Client: The target is a response regulator receiver domain-containing protein from Marinilabilia, possibly just one domain of it.

Target sequence: MTEKRTSILICEDDRLMAEIAEQVLSDDTCELTVVENGALAIDELRKRAYDLVITDAVMPERSGLEVTTFIRRHQRLNTPVLMLSGISDLKYVREAKERGVNDFLSKPFSAERLRRKVSQLLKKNLFVSSGLVV

Starting minibinder: MSIRRKNFKVKDGVLTIYKKVGDGYEGIVTFDVKELPLFEEGDIIPIVVRESSNKVFTFKYDKKKGKITLIKNANQ

Predicted complex (target, then binder):
């Protein structure tokens, strides 16, 4: 009955955005952990495994790319990484994907788009059993 | 209907939330908005967003501070 929930790490230094993301991604089958910078994200990654990491591109201490590099090079894991970015430069996006970022979501993004990206990366039908339009 | 403030905008049925970045503001998230309370009646204005996913977001706009915050479905 109490099955292991999907674990999602959210790395976001802006309090309002973090609170929005928590509410947007609220689902009984998901466990959300929010950290306010990349150093704390790396601390969390050392403590336990996550099924998805959502990270802002720019954060204090360590960037989203540095968090991604830690996952890929130090932990040697293929954990999906979704990057939230105000940067739309194609060169930056290409570099980030080469470093192991799996997908991007450009700011500003709709709440529905965030949910869809997360569901796609986790390969699960989340957040909705009936609320989406076909 | 169109309303613009530093930290949010409502235009064409879309609420956009902004965060301060350096000396300016950057949009971060959008929501579809069906209606917006009148701003002219008080200093604190609730903004209720109903999404097709059956989720409800309630924001509180403080006109004097120019600040928007997220609250759960507080009393109505």
């Amino acid at each position: 009955m109490t099955e292991k929930r999907t674990s999602i790490l959210i790395c976001e230094d802006d309090r309002l955005m973090a609170e929005i993301a928590e509410q947007v991604l609220s689902d009984d089958t998901c466990e959300l952990t929010v950290v306010e910078n990349g150093a704390l994200a790396i601390d969390e990654l050392r403590k336990r495994a996550y099924d998805l990491v959502i990270t802002d591109a720019v954060m204090p201490e360590r960037s989203g790319l540095e968090v991604t590099t830690f996952i890929r090079r130090h932990q040697r894991l293929n954990t999906p990484v979704l990057m939230l970015s105000g940067i739309s430069d194609l060169k930056y996006v290409r570099e980030a994907k080469e470093r192991g970022v799996n997908d991007f979501l450009s700011k500003p993004f709709s709440a529905e788009r965030l949910r869809r990206k997360v569901s796609q990366l986790l390969k699960k039908n989340l957040f909705v059993s009936s609320g989406l339009v076909v | 209907m169109s309303i613009r403030r530093k930290n949010f905008k409502v235009k064409d049925g879309v609420l956009t939330i902004y965060k301060k970045v350096g000396d300016g503001y950057e949009g971060i998230v959008t929501f579809d908005v069906k209606e917006l309370p009148l701003f002219e009646e008080g200093d604190i204005i609730p903004i209720v967003v109903r999404e097709s996913s059956n989720k409800v977001f309630t924001f509180k706009y403080d006109k004097k501070k120019g600040k928007i915050t997220l609250i759960k479905n507080a009393n109505q």

Where is the site?

Consultant: It spans the target's helical Ile20, Gln23 and Val24, the loop around Phe109, and nearby Ala111 and Arg115. The binder's third strand pairs with the backbone at Phe109. All the structures and effects we discuss are computed, not measured. Each step mutates the template, meaning the best binder so far.

Client: What does Phe31→Tyr do?

Consultant: It is predicted to be very harmful, leaving no reliable bound arrangement. Phe31, on the third strand, rests against target Ala111. The added hydroxyl probably crowds this nonpolar spot or is buried without a partner.

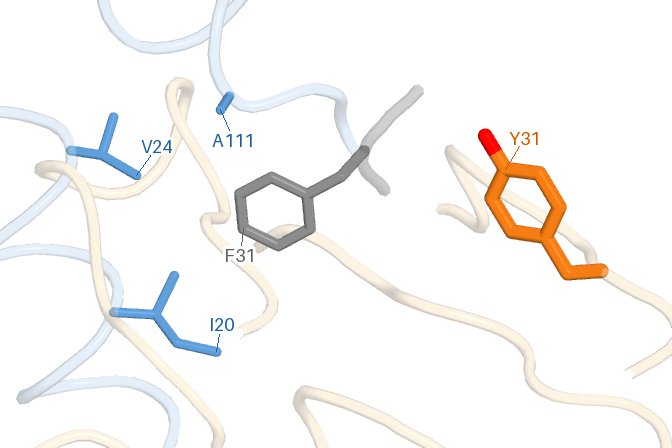
Phe31→Tyr overlaid on the earlier pose near target Ile20, Val24 and Ala111, with the old side chain gray, the new orange and the target blue. The close-ups each come from a single predicted structure, whose polar contacts are dashed; only those that persist from model to model count as bonds in the text.

Client: And Val29→Trp/Thr30→Ile/Phe57→His/Leu70→His?

Consultant: Predicted binding weakens greatly, and the binder's placement becomes uncertain. Val29, Phe57 and Leu70, on separate strands, cover target Ile20, Phe109 and Val24 between them, while Thr30 meets Pro108. Bulky tryptophan and polar histidines may suit that surface poorly, but no single culprit emerges.

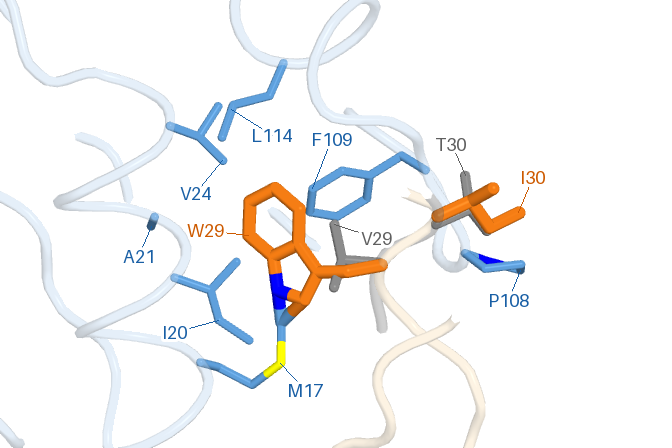
Val29→Trp/Thr30→Ile near target Ile20, Pro108 and Phe109.

Client: How about Glu51→Gln/Leu70→Val?

Consultant: The pair is predicted to be severely harmful, with no convincing complex. Glutamine lacks the charge for the fifth strand's salt bridge to target Arg115, and valine may fall short of target Glu19 and Ile20, which Leu70 reaches from the seventh strand.

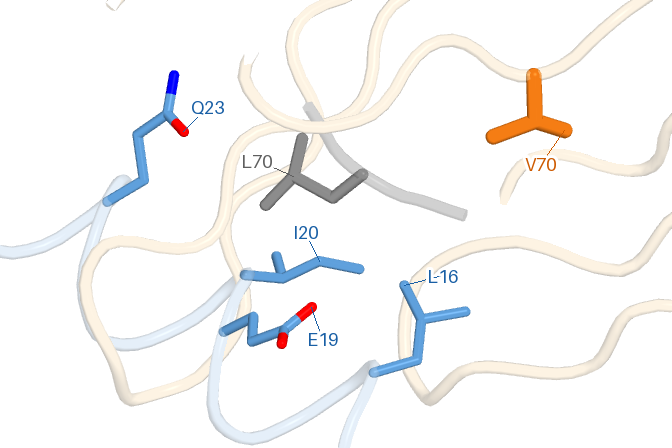
Leu70→Val overlaid on the earlier pose near target Glu19 and Ile20.

Client: What about Lys55→Ala?

Consultant: It is predicted to be harmless. The sixth strand loses a hydrogen bond to the backbone of target Ser26 and a contact with Arg115, so these apparently contribute little. With nothing gained, the template keeps lysine.

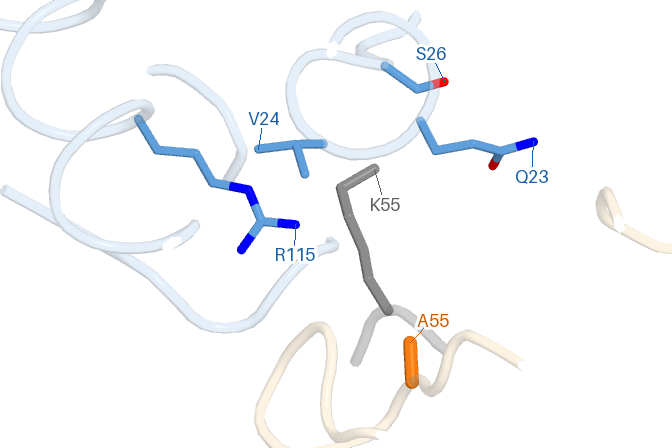
Lys55→Ala near target Ser26 and Arg115.

Client: What comes of Ile28→Phe/Glu51→Asp?

Consultant: Predicted binding strengthens, and this becomes the template. On the third strand, Ile28 lies against target Met17; the ring also reaches Glu12, Lys107 and Phe109, plausibly filling spare room while the backbone pairing holds. Asp51 preserves the bridge to target Arg115, and binder Lys19 gains one to target Asp13. This step alone cannot divide the credit.

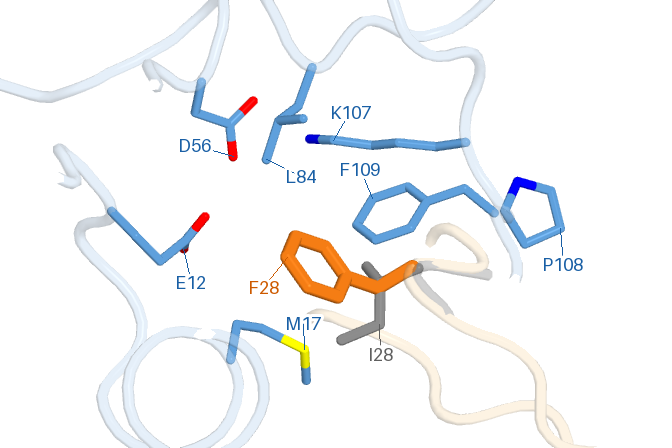
Ile28→Phe near target Glu12, Met17, Lys107 and Phe109.

Client: And Lys67→Glu?

Consultant: The charge reversal is predicted to be helpful and is carried forward. Neither side chain at this seventh-strand position steadily touches the target, and small contact shifts elsewhere do not clearly explain the gain.

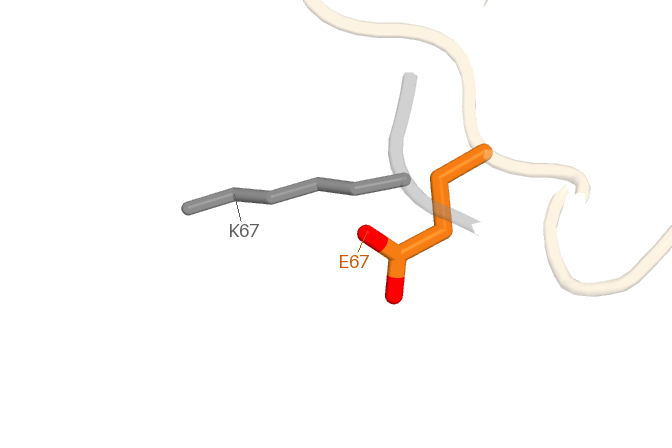
Lys67→Glu, with no target residue close enough to draw.

Client: How does Phe31→Met/Ser53→Ala/Asn54→Phe/Lys72→Arg fare?

Consultant: It is predicted to be very harmful, and no dependable pose remains. Methionine removes the ring near target Ile20 and Ala111, and alanine removes the loop hydroxyl that bonds to target Arg115. Asn54 only grazes the target, while Arg72 retains the charge that pairs with target Glu22. The first two mutations are suspects, but neither is isolated.

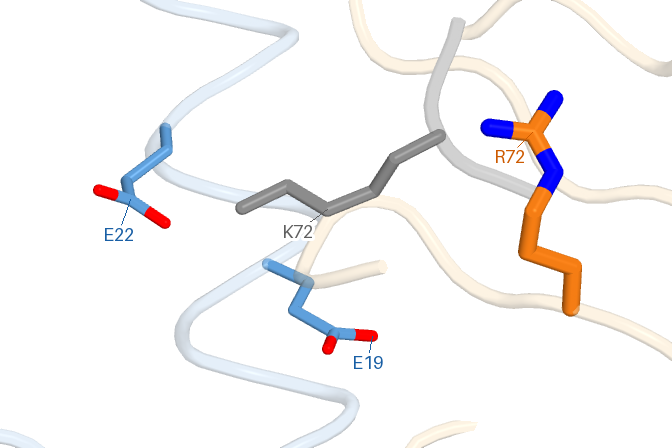
Lys72→Arg overlaid on the earlier pose near target Glu19 and Glu22.

Client: What about Phe28→Ile by itself?

Consultant: Reverting is predicted to weaken binding. Isoleucine keeps the backbone pairing and target Met17, but gives up packing against Glu12, Leu84, Lys107 and Phe109. Binder Lys19 also loses its bridge to target Asp13. This isolates the ring's value, which probably lies in its broader reach.

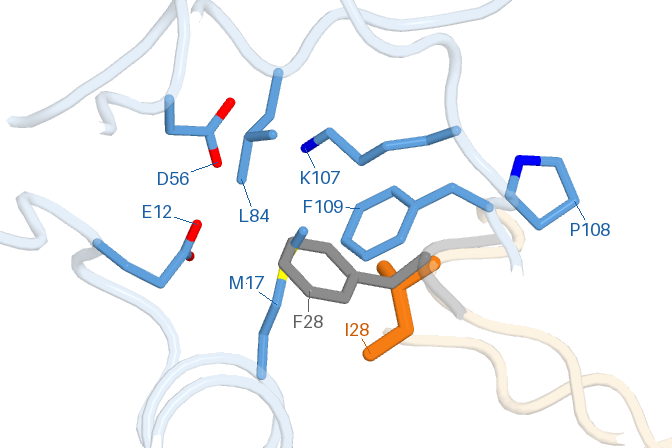
Phe28→Ile near target Met17, Leu84, Lys107 and Phe109.

Client: And Thr69→Val/Leu70→Val?

Consultant: Predicted binding drops sharply, and the binder shifts position. Thr69 only brushes target Leu16, but Leu70 sits against Glu19 and Ile20, and neither valine holds a steady contact. Shortening residue 70 may unseat the seventh strand.

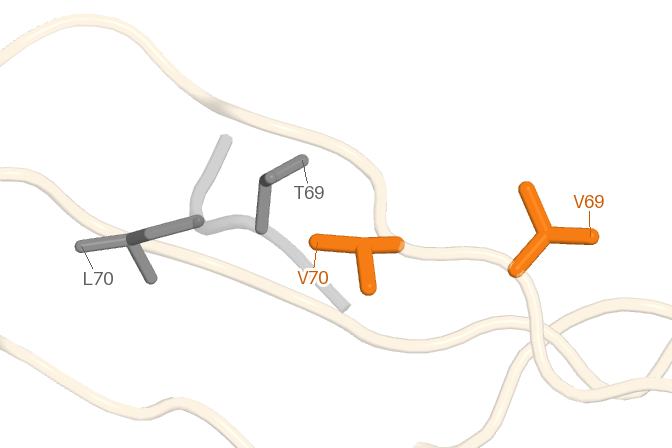
Thr69→Val/Leu70→Val, with the old binder overlaid on the new pose and no target residue close enough to draw.

Client: What does Lys6→Pro/Phe28→Ile do?

Consultant: It is predicted to be very harmful, more so than Phe28→Ile alone. The ring's extensive packing disappears again. Residue 6 lies in a loop with no steady target contact, so proline may add harm by constraining the binder's backbone.

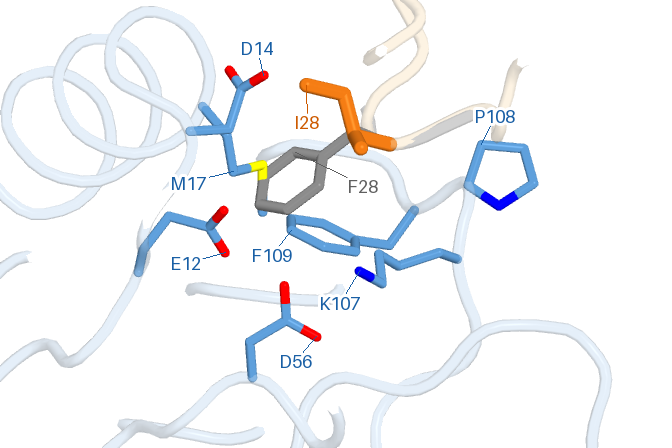
Phe28→Ile near target Glu12, Met17, Lys107 and Phe109.

Client: How about Val29→Ile/Pro37→Lys/Ser53→Asn/Ile68→Leu?

Consultant: The set is predicted to strengthen binding, and all of it enters the template. Ile29 keeps target Ile20 and Phe109 and adds Ala111, while Leu68 settles against target Leu16, previously just grazed. Asn53 trades hydrogen bonds with target Arg115 and Ser129 for packing against Arg115 and a bond to Phe127's backbone. Residue 37 makes no steady contact. Snugger nonpolar packing is a plausible cause, though the mutations are not separated.

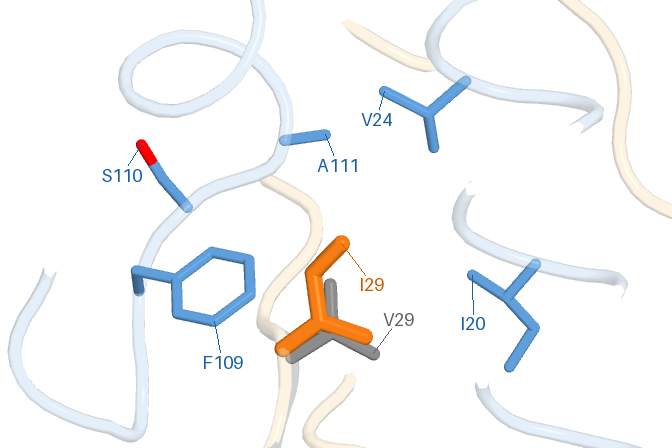
Val29→Ile near target Ile20, Phe109 and Ala111.

Client: And Tyr18→Glu/Phe28→Val/Phe31→Asn/Leu70→Ala?

Consultant: The predicted harm is large, with no trustworthy placement. Tyr18 hardly meets target Met17, but Phe28, Phe31 and Leu70 cover much of the site, including target Phe109, Val24 and Ile20. Smaller or polar replacements likely leave those surfaces uncovered.

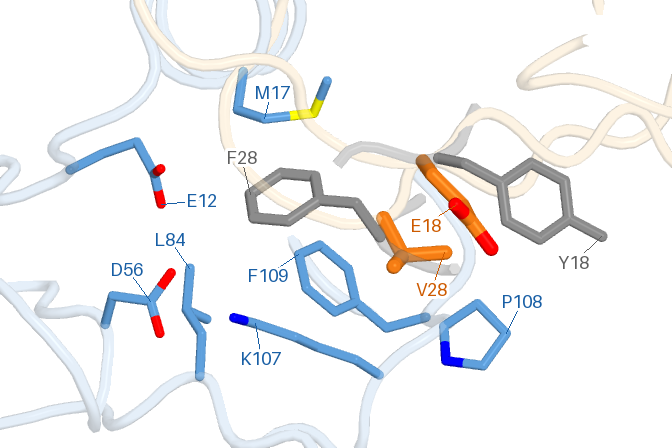
Phe28→Val/Tyr18→Glu overlaid on the earlier pose near target Met17 and Phe109.

Client: What about Ile29→Glu/Lys55→Ser?

Consultant: It is predicted to weaken binding drastically, leaving the pose unresolved. Since the lysine proved dispensable earlier, suspicion falls on Glu29. Burying a charge among target Ile20, Phe109 and Ala111 should be costly.

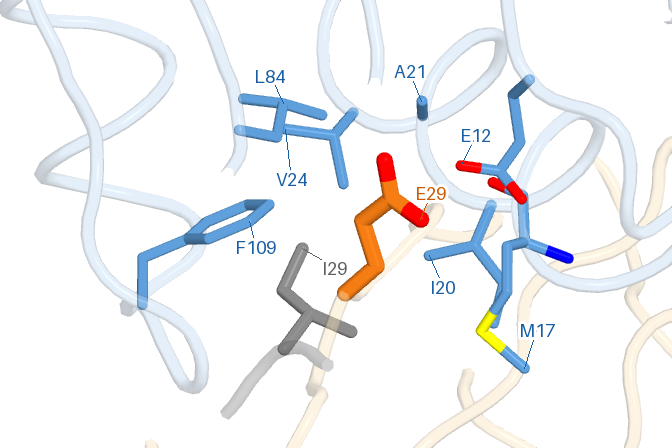
Ile29→Glu overlaid on the earlier pose near target Ile20, Val24 and Phe109.

Client: And Tyr18→Arg/Thr30→Ile/Phe57→Gln/Leu68→Met?

Consultant: Together they are predicted to be harmful. Residues 18, 30 and 68 keep their contacts. On the sixth strand, Gln57 hydrogen-bonds to target Gln23 but loses the ring's contact with Val24, and binder Val56 loses its backbone bond to Gln23. The new polar bond may not repay those losses.

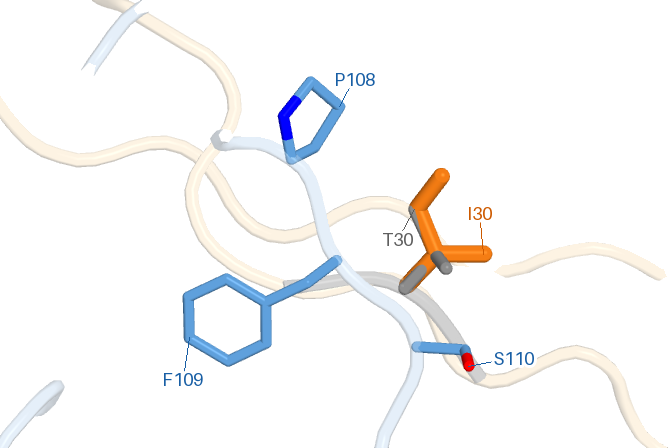
Thr30→Ile near target Pro108, Phe109 and Ser110.

Client: What follows from Ile29→Leu/Phe31→His/Leu68→Phe/Leu70→Pro?

Consultant: Binding is predicted to be much weaker. Leu29 loses target Ala111, and His31 loses Ile20 and Val24. Phe68 stays on target Leu16, but Pro70, a poor strand former, leaves Glu19, Ile20 and Gln23 for Arg15 and Leu16. Binder Asp51's salt bridge also breaks, so the damage looks widespread.

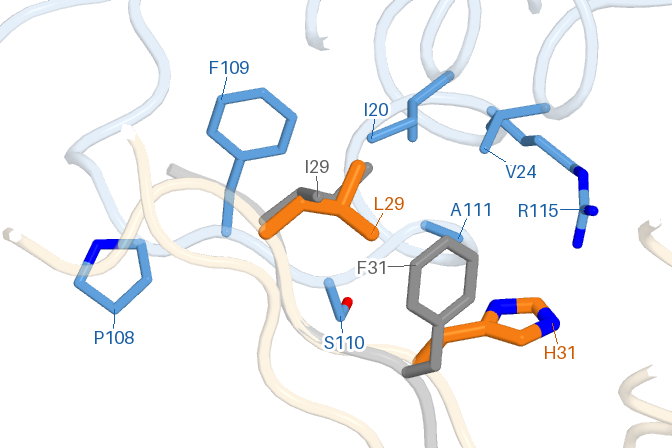
Ile29→Leu/Phe31→His near target Ile20, Val24 and Ala111.

Client: And Phe59→Ala?

Consultant: This single mutation is predicted to be very harmful. The sixth-strand ring presses on target Ile20, which alanine cannot reach. Binder Phe57 picks up Ile20 but stops packing against target Gln23, and binder Asn53 loses its contacts. Phe59 therefore seems to brace the wider interface.

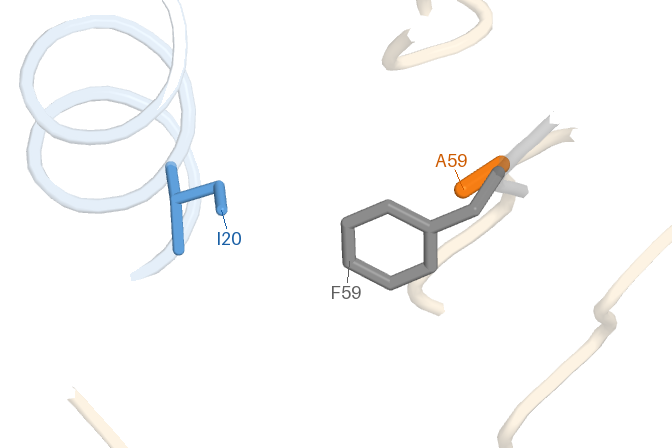
Phe59→Ala near target Ile20.

Client: How about Lys19→Arg/Glu26→Gln/Ser52→Gln/Phe59→Val?

Consultant: Predicted binding weakens. Arg19, on the second strand, preserves salt bridges to target Glu12, Asp13 and Asp56, and Gln52 gains contact with Glu112. However, neutral Gln26 forfeits the bridge to target Lys107, and Val59 misses Ile20. Either loss could contribute.

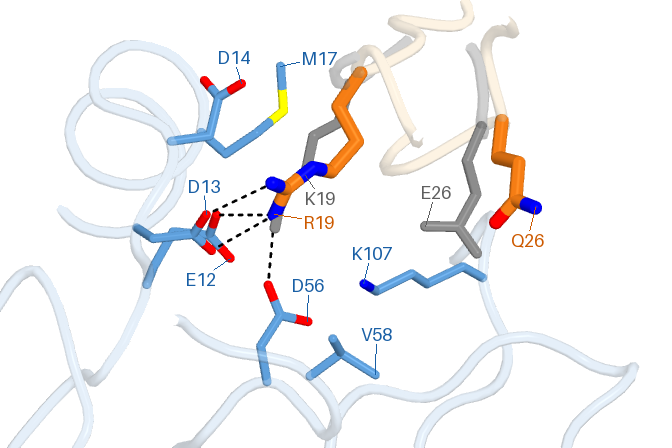
Lys19→Arg/Glu26→Gln near target Glu12, Asp13, Asp56 and Lys107.

Client: And Ile17→Gln/Phe28→Leu/Asn53→Phe/Leu70→Ile?

Consultant: The combination is predicted to be strongly harmful. Gln17 swaps target Met17 for Leu16, and Leu28 no longer packs against Glu12, Leu84 or Phe109. Phe53 leaves target Arg115 and Phe127 for Glu112. Ile70 retains leucine's contacts, making the other mutations likelier causes.

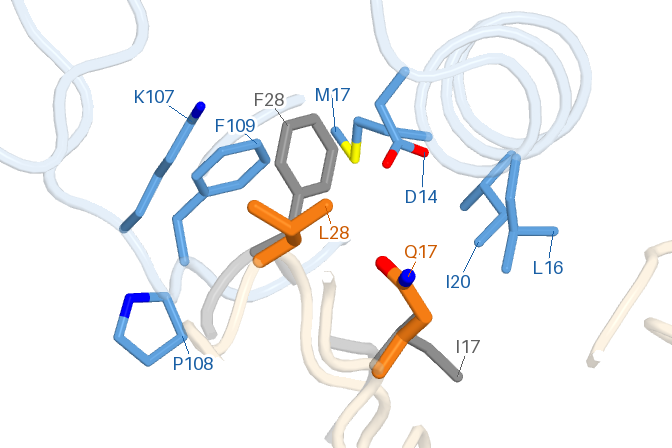
Phe28→Leu/Ile17→Gln near target Leu16, Met17 and Phe109.

Client: What does Arg5→Tyr/Ala74→Pro do?

Consultant: It is predicted to be harmless, and the template stays as it is. Both positions lie in loops without steady target contact before or after, which may explain the tolerance.

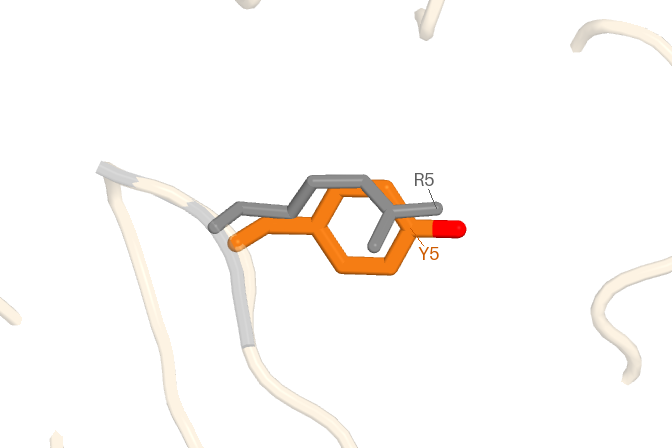
Arg5→Tyr, with no target residue close enough to draw.

Client: Which design is best overall?

Consultant: The one carrying Ile28→Phe/Val29→Ile/Pro37→Lys/Glu51→Asp/Ser53→Asn/Lys67→Glu/Ile68→Leu. It is predicted to bind far better than the starting binder, with a confidently modelled interface.

Final sequence: MSIRRKNFKVKDGVLTIYKKVGDGYEGFITFDVKELKLFEEGDIIPIVVRDSNNKVFTFKYDKKKGELTLIKNANQ

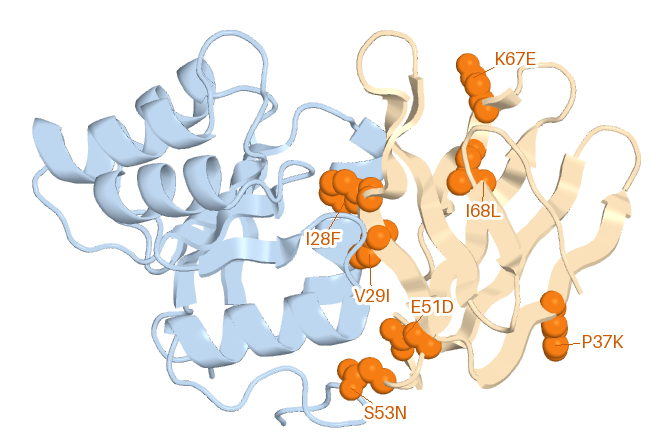
The final complex, with the target pale blue, the binder pale orange and side chains differing from the start as orange spheres.

Client: So what does this target want from a binder?

Consultant: The predictions favor a third strand paired with the target backbone at Phe109 and Ala111, surrounded by well-fitted nonpolar side chains. Single mutations support phenylalanine at binder position 28, reaching target Met17 and Phe109; at 31, beside Ala111; and at 59, on Ile20. Combined mutations suggest keeping Ile29, Phe57, Leu68 and Leu70 over the neighboring nonpolar surface.

Around that core, the favored design places a positive residue at 19, facing target Glu12, Asp13 and Asp56, and acids at 26 and 51, facing target Lys107 and Arg115. Glu67 is also favored, for unclear reasons, while position 55 appears forgiving. The predictions argue against shrinking the core side chains, burying a charge at 29, or adding polarity at 31, even a single hydroxyl.